Designing a Minibinder Against the RusA Endonuclease of Edwardsiella

A surface that mixes an open strand edge, hydrophobic side chains and charges of both signs poses a threefold chemical problem. A partner must satisfy backbone hydrogen bonds, cover the nonpolar groups and accommodate the charges, all from one fold. The target here was such a surface on the crossover junction endodeoxyribonuclease RusA from Edwardsiella.

Target sequence: MKLYLPFPPSVNTYWRAPSRGPLAGRHLVSAKGRAFHTECRARVLEQLRRYPTPMAGDLSVHVVLYPPTRARRDLDNFFKAPLDSMTKIGIWHDDSQIKRLTAEFGEVVKGGRVEIVIQPFTSVPKKLPT

Starting binder, 74 residues: VSERVTVTIESPPPGESPEEERRAAADRRALVARLLQAAVYGNLDEVAGRELRRFKRRNPRHFEGLTVRIEVRQ

The predicted pose of the binder on its target:
Amino acid sequence: MKLYLPFPPSVNTYWRAPSRGPLAGRHLVSAKGRAFHTECRARVLEQLRRYPTPMAGDLSVHVVLYPPTRARRDLDNFFKAPLDSMTKIGIWHDDSQIKRLTAEFGEVVKGGRVEIVIQPFTSVPKKLPT
Amino acid sequence: VSERVTVTIESPPPGESPEEERRAAADRRALVARLLQAAVYGNLDEVAGRELRRFKRRNPRHFEGLTVRIEVRQ
Repeated sequence: MKLYLPFPPSVNTYWRAPSRGPLAGRHLVSAKGRAFHTECRARVLEQLRRYPTPMAGDLSVHVVLYPPTRARRDLDNFFKAPLDSMTKIGIWHDDSQIKRLTAEFGEVVKGGRVEIVIQPFTSVPKKLPT
Repeated sequence: VSERVTVTIESPPPGESPEEERRAAADRRALVARLLQAAVYGNLDEVAGRELRRFKRRNPRHFEGLTVRIEVRQ
């Protein structure tokens, strides 16, 4: 399964940190972060042309980030947000299913893009090359 | 030098609880992201040592079979 997603908003706009109240100093998902998830869901449903059935078992996931600019970025959120969206959409049951994770930082693309390839992950018995 | 970097992390499956498995998965994702960032921005040796020690401390059982591969294409 191969999916194309929007590039997530920066950490400064994806999370909010209330300065007051019982949640002061905690990080919460912002309106922009919620909008990112909504767009991910729409694009996934458009690409699949069906409601997903969550994949069972162990998974191998390959994520490529295509940034919108050359600016240096803290990459942690740019992986977390798309994978969290996949869980919420129901592509898999839980991100603990991801036993192999491959990450790549690609070239600049106008507007940015995320590519995700999702495959069943199994320990392959040894095979000799032919 | 503009190079394409790929970071792959693989961990053997047996956690003892759903909570341990969720922690290991979140920590694998963070480890991948930080190693990729370090490789792209040029401080991999310092970051790799620190982040692997942190992962081992938090996830000793999952660290036992942890495989990390960093590939650079030119």

The binder laid its first strand along target residues K99 to A103, and its first helix across target L75, F79 and L101. All structures and binding outcomes here were computed, and none was measured. In each trial a script made two swaps in the template, meaning the best design so far. Swapped residues always belong to the binder.

Trial 1 made the swaps V40→L/Y41→D in the first helix, and owing to them the complex was predicted to strengthen. Leucine rested on target F105, as valine had. Tyrosine had lain against target R72 and hydrogen-bonded to the backbone of target R73, whereas aspartate formed a salt bridge with R72. Charge pairing or the longer hydrophobic side chain could explain the gain. Both swaps entered the template.

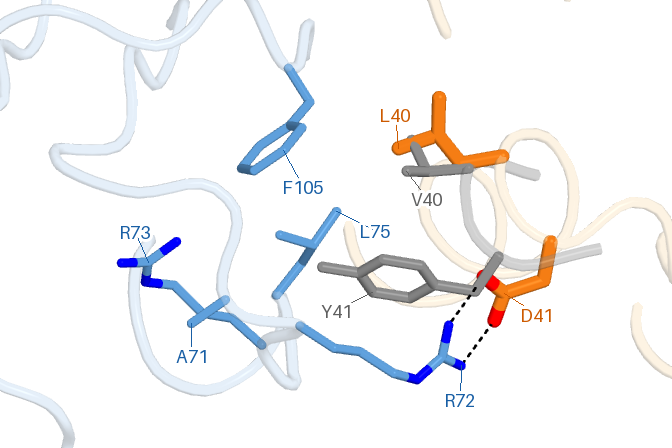
Y41→D and V40→L near target R72, R73, L75 and F105, with old side chains gray, new ones orange and target residues blue. Throughout, dashed lines are the polar contacts of just the one model drawn; a bond that most other predictions lack is treated as absent in the text.

Trial 2, A30→S/K56→P, was a predicted regression from the template. Serine in the first helix hydrogen-bonded to target D76, which alanine had only grazed. Position 56 had no stable target contact either way, but it lay in the second helix, where proline cannot donate a backbone hydrogen bond. Damage to that helix may have outweighed the new bond.

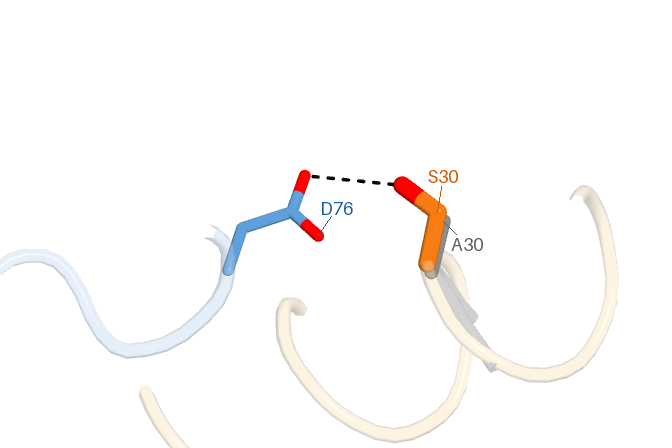
A30→S beside target D76.

In trial 3, the predicted affinity conferred by I9→V/R34→G roughly equalled that of the template, which was retained. Valine kept the strand's backbone hydrogen bond to target L101, a bond that needs no particular side chain. Glycine gave up the salt bridge from the first helix to target D76, while binder P13 and R28 settled against target K99. The bridge seemed dispensable in this combination.

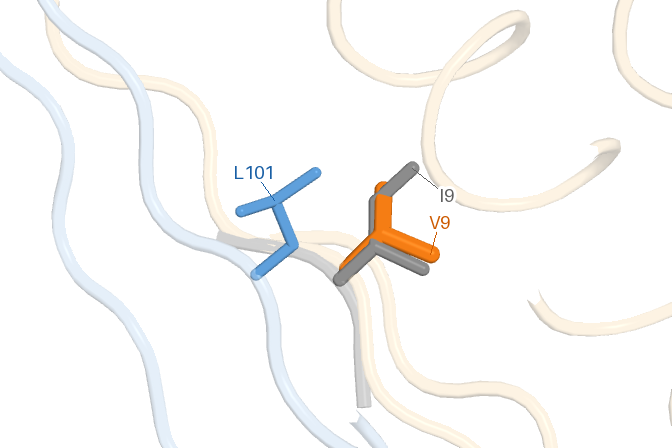
I9→V beside target L101.

For trial 4, the model indicated that Q37→Y/L40→H weakened the interface. In the first helix, tyrosine lay against target R72, L75 and F105 but lacked glutamine's hydrogen bond to the L75 backbone. Histidine touched target R72 as well as F105, and binder R4 and R34 lost salt bridges. Broader packing apparently did not repay the lost polar interactions.

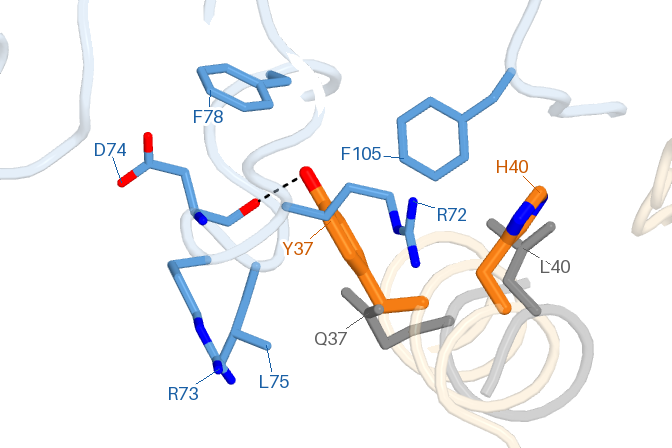
Q37→Y and L40→H near target R72, L75 and F105.

In trial 5, the A33→F/L36→Q variant's predicted grip was far looser than before. Leucine had nestled among target L75, F79, A103 and E104, whereas glutamine touched only F105. One helical turn away, phenylalanine kept alanine's contacts with target D76 and F79 and extended to L101 and A103. A polar amide suits this largely hydrophobic patch poorly, and the ring may also have crowded it.

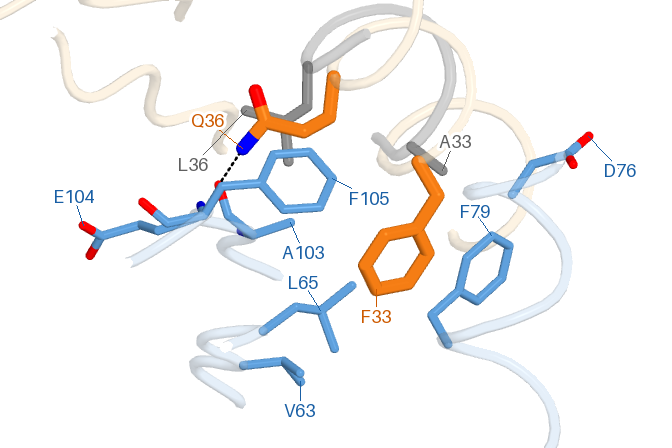
A33→F and L36→Q near target D76, F79, A103 and F105.

Trial 6 introduced R22→E/R73→Y, and the complex was predicted to weaken. Binder R22, in the first helix, had brushed target D94 and S96, and glutamate made no lasting contact. Binder position 73, in the second strand, had no steady contact before or after. Repulsion from target D94 is conceivable, but the contacts offered no firm explanation.

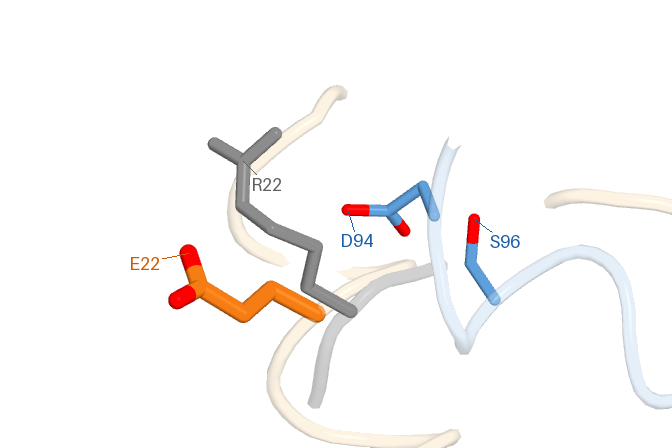
R22→E near target D94 and S96.

Trial 7, I9→V/P14→E, was a predicted improvement on the template. Valine again preserved the backbone bond to target L101. In the loop after the strand, proline had rested on target K99; glutamate found no steady partner, and binder P13 and R28 now lay against that lysine. The same contacts had appeared without benefit in trial 3, so they did not explain the gain, although a more flexible or more acidic loop may have helped. Both swaps were carried forward.

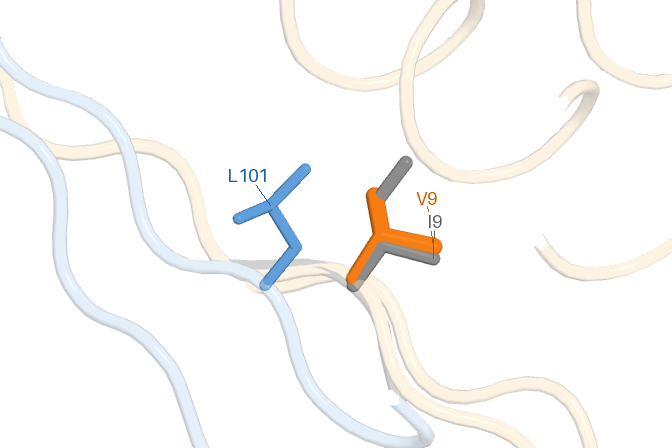
I9→V next to target L101.

In trial 8, the computed affinity with E10→Y/P12→Q about matched that of the template, which stayed in place. Tyrosine, at the strand's end, lost glutamate's salt bridge to target R100 but still covered R100 and F121 and reached K99 and S123. In the loop, glutamine hydrogen-bonded to target D58 and S123, where proline had only skimmed S123. Such bonds often gain little because they replace bonds to water.

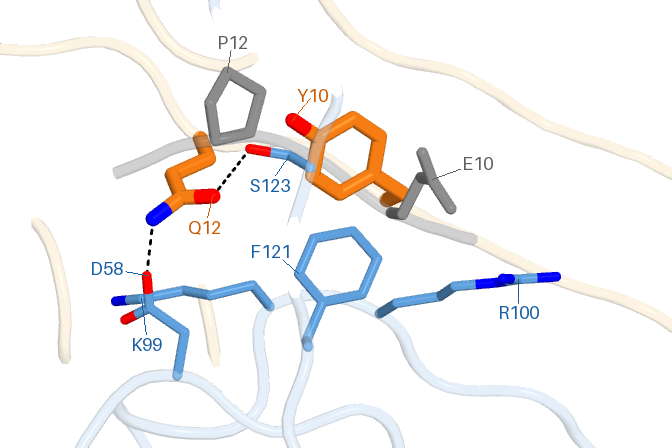
E10→Y and P12→Q near target D58, K99, R100, F121 and S123.

For trial 9, the model indicated that T6→V/L36→A weakened the interface. Valine lay on target E104, as threonine had in the strand. Alanine, however, lost leucine's contacts with target L75, F79, A103 and E104 and touched only F105, while binder R4 and R34 lost salt bridges. A methyl group was probably too small to fill leucine's place.

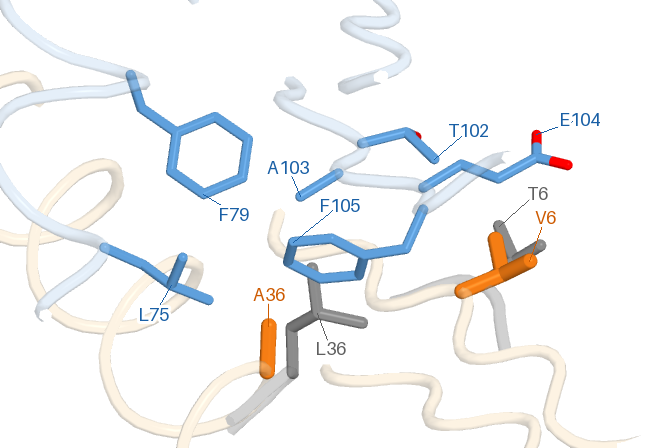
L36→A and T6→V near target L75, F79, A103, E104 and F105.

In trial 10, the R29→K/E64→D variant's modelled grip was looser than before. Lysine in the first helix formed salt bridges with target D84 and D95 and still touched L83 and L101, but it lost arginine's packing against F79 and K80 and put its charge near K80. Aspartate in the third helix merely grazed target K126, where glutamate had had no partner. Arginine's broad, flat end may matter more here than additional charge pairs.

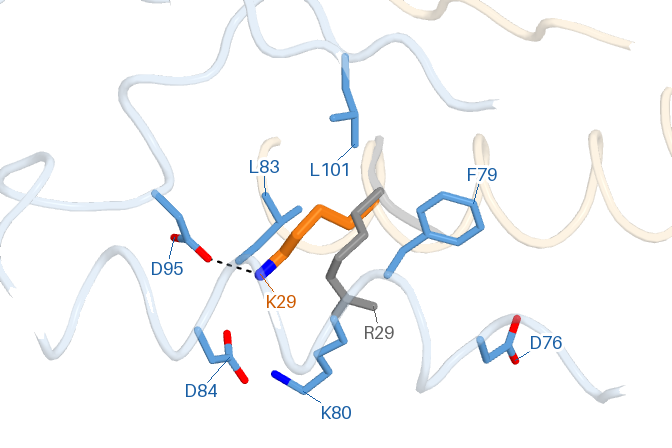
R29→K among target F79, K80, L83, D84, D95 and L101.

Trial 11 made the swaps S11→N/Q37→F, owing to which the complex was predicted to weaken. Asparagine in the loop kept the backbone bond to target K99. Phenylalanine spread over target R72, L75, F78 and F105 but could not make glutamine's hydrogen bond to the L75 backbone. Together with trial 4, this suggested that the amide was worth more than a ring, though neither trial isolated it.

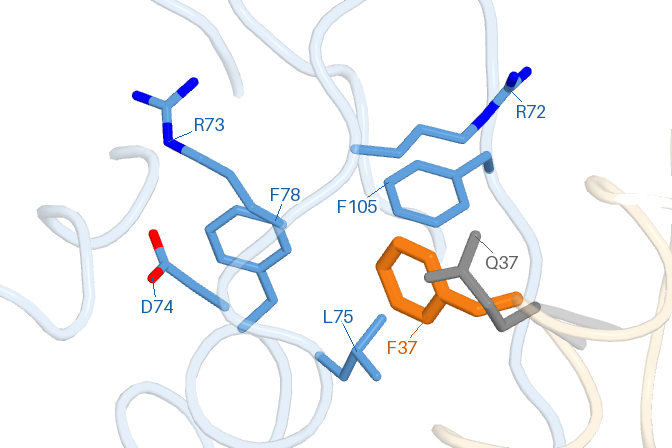
Q37→F near target R72, L75, F78 and F105.

Trial 12, S11→V/R34→L, was a large predicted regression from the template. Valine retained the backbone bond to target K99, but leucine lost the salt bridge to target D76, and binder R28 stopped packing against K99. Losing that bridge had been tolerated in trial 3, so the contacts did not account for so steep a fall. A branched side chain may have strained the loop.

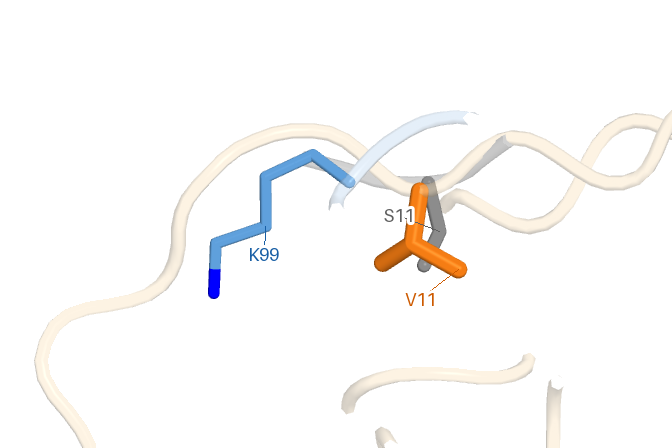
S11→V beside target K99.

In trial 13, the predicted affinity conferred by E10→Q/A25→S was about equal to the template's, and neither swap was kept. Glutamine still lay on target R100 and F121, without the salt bridge. Serine in the first helix kept alanine's contact with target S96 and added a hydrogen bond to the D95 backbone. Either both effects were small or they cancelled.

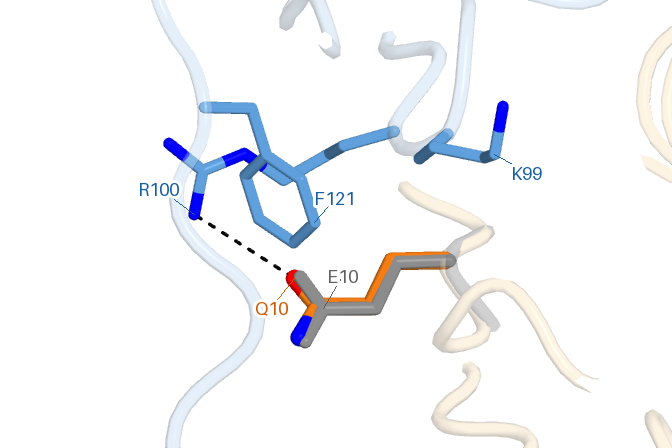
E10→Q near target K99, R100 and F121.

For trial 14, the model indicated that R28→M/T67→S left the interface about as strong as before, so the template stood. Arginine in the first helix had hydrogen-bonded to the backbone of target I98 while holding a like charge near K99. Methionine simply lay against both, perhaps offsetting the lost bond by removing repulsion. Position 67, in the second strand, had no stable target contact with either residue.

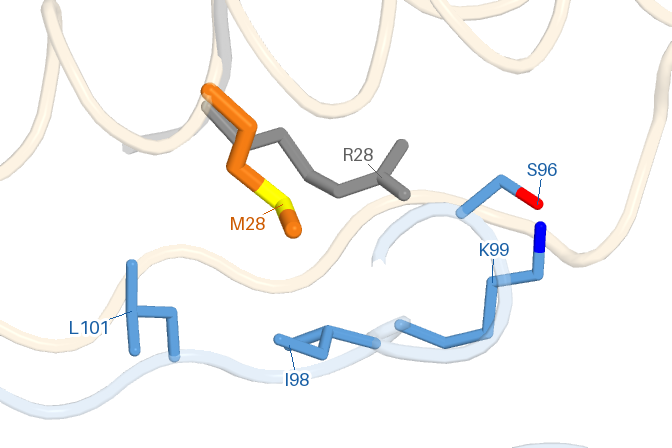
R28→M near target I98 and K99.

In trial 15, the L36→F/L40→I variant's predicted grip was looser than before. Phenylalanine kept all of leucine's partners and added target F105, on which isoleucine also remained. Yet binder R4 and R34 lost their salt bridges to target E107 and D76. The rigid ring may have shifted the binder, or isoleucine may have suited the helix less well.

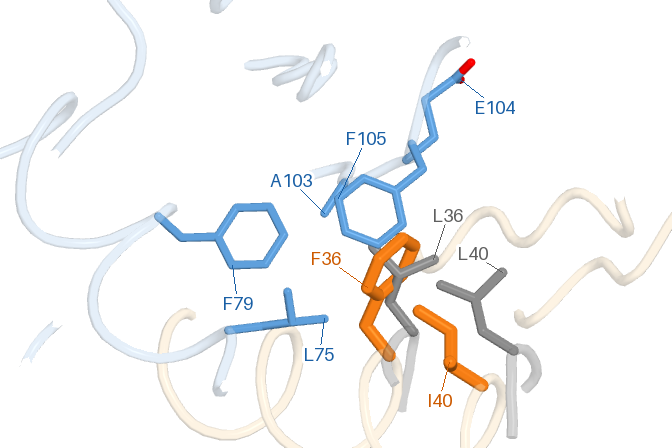
L36→F and L40→I near target L75, F79, A103 and F105.

Trial 16 introduced R4→K/L36→E, and the complex was predicted to weaken greatly. Lysine in the first strand lost arginine's salt bridges to target E104 and E107. Glutamate touched target L75 and hydrogen-bonded to the F105 backbone, but left F79, A103 and E104. Removing water from a carboxylate is costly, so a charge in this patch probably compounded the loss.

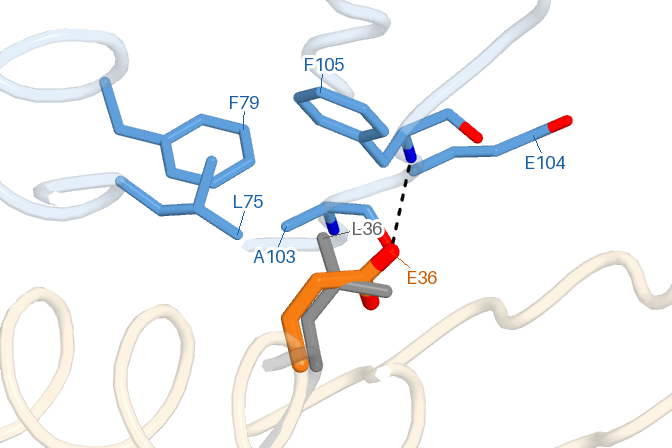
L36→E near target L75, F79, A103 and F105.

Trial 17, V1→N/T6→R, was a predicted improvement on the template. The terminal residue had no steady target contact in either form. Threonine had only rested on target E104, whereas arginine stretched across H62, T102 and E104 and formed a salt bridge with E104, making it the likelier contributor. Bridges also appeared from binder E14 to target K126 and from binder R29 to target D95. Both swaps joined the template.

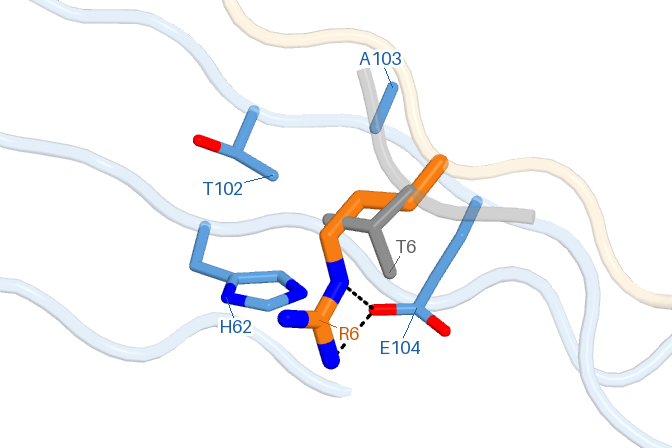
T6→R near target H62, T102 and E104.

In trial 18, the computed affinity with T8→W/E10→Q trailed that of the template. Tryptophan stayed on target R100 and T102 but lost threonine's hydrogen bond to T102, and neighbouring binder R6 left target H62. Glutamine again gave up the bridge to target R100. Since E10→Q had been tolerated in trial 13, the bulky ring was the more probable cause.

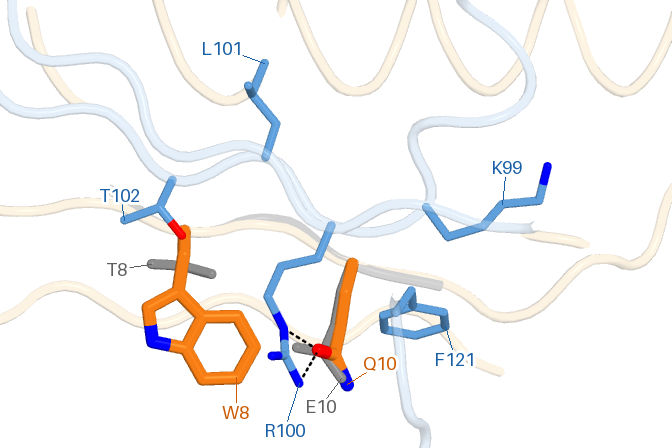
E10→Q and T8→W near target R100, T102 and F121.

For trial 19, the model indicated that V7→Y/R28→Q greatly weakened the interface. Valine had made a backbone bond to target A103, and arginine had bonded to the backbone of target I98. The variant could not be placed reliably on the target, so its contacts were unknown. Position 28 had accepted methionine, which hinted that tyrosine disturbed the strand pairing.

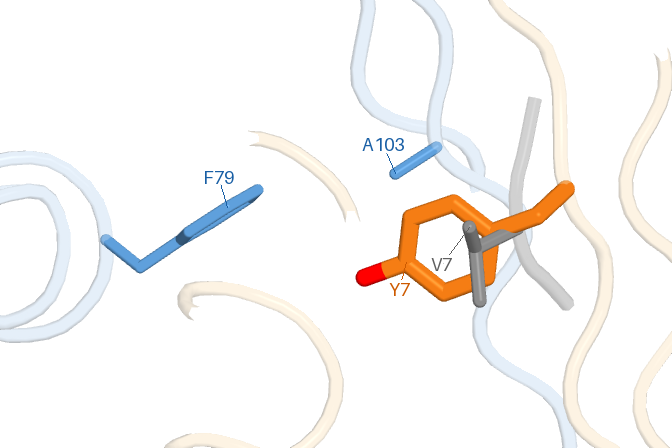
V7→Y near target F79 and A103.

The best design came from trial 17 and carried V1→N/T6→R/I9→V/P14→E/V40→L/Y41→D. It was predicted to bind far better than the starting binder, with a confidently modelled interface.

Final binder: NSERVRVTVESPPEGESPEEERRAAADRRALVARLLQAALDGNLDEVAGRELRRFKRRNPRHFEGLTVRIEVRQ

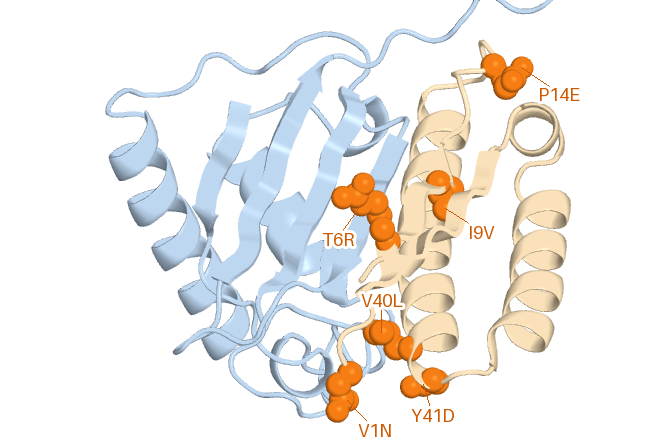
The whole final complex, with the target pale blue, the binder pale orange and side chains that differ from the start as orange spheres.

The predictions favor a binder whose residues 7, 9 and 11 pair through their backbones with target A103, L101 and K99, with compact side chains at 7 and 8 and serine at 11. Along the helix, they favor leucine at 36 against target L75, A103 and F105, alanine at 33, leucine at 40 on target F105, and glutamine at 37 to bond to the target backbone. Around this core they favor arginines at 4 and 6 for target E107 and E104, arginine at 29 across target F79 and L83 to D95, and acidic residues at 14 and 41 for target K126 and R72. Binder positions 10, 12, 25 and 28 appeared more tolerant.

Since every swap had a partner, these preferences remain inferences. The predictions argue against polar, charged, smaller or aromatic replacements for binder L36, rings at 7, 8, 33 or 37, proline within the second helix, and the pairing of valine at 11 with leucine at 34.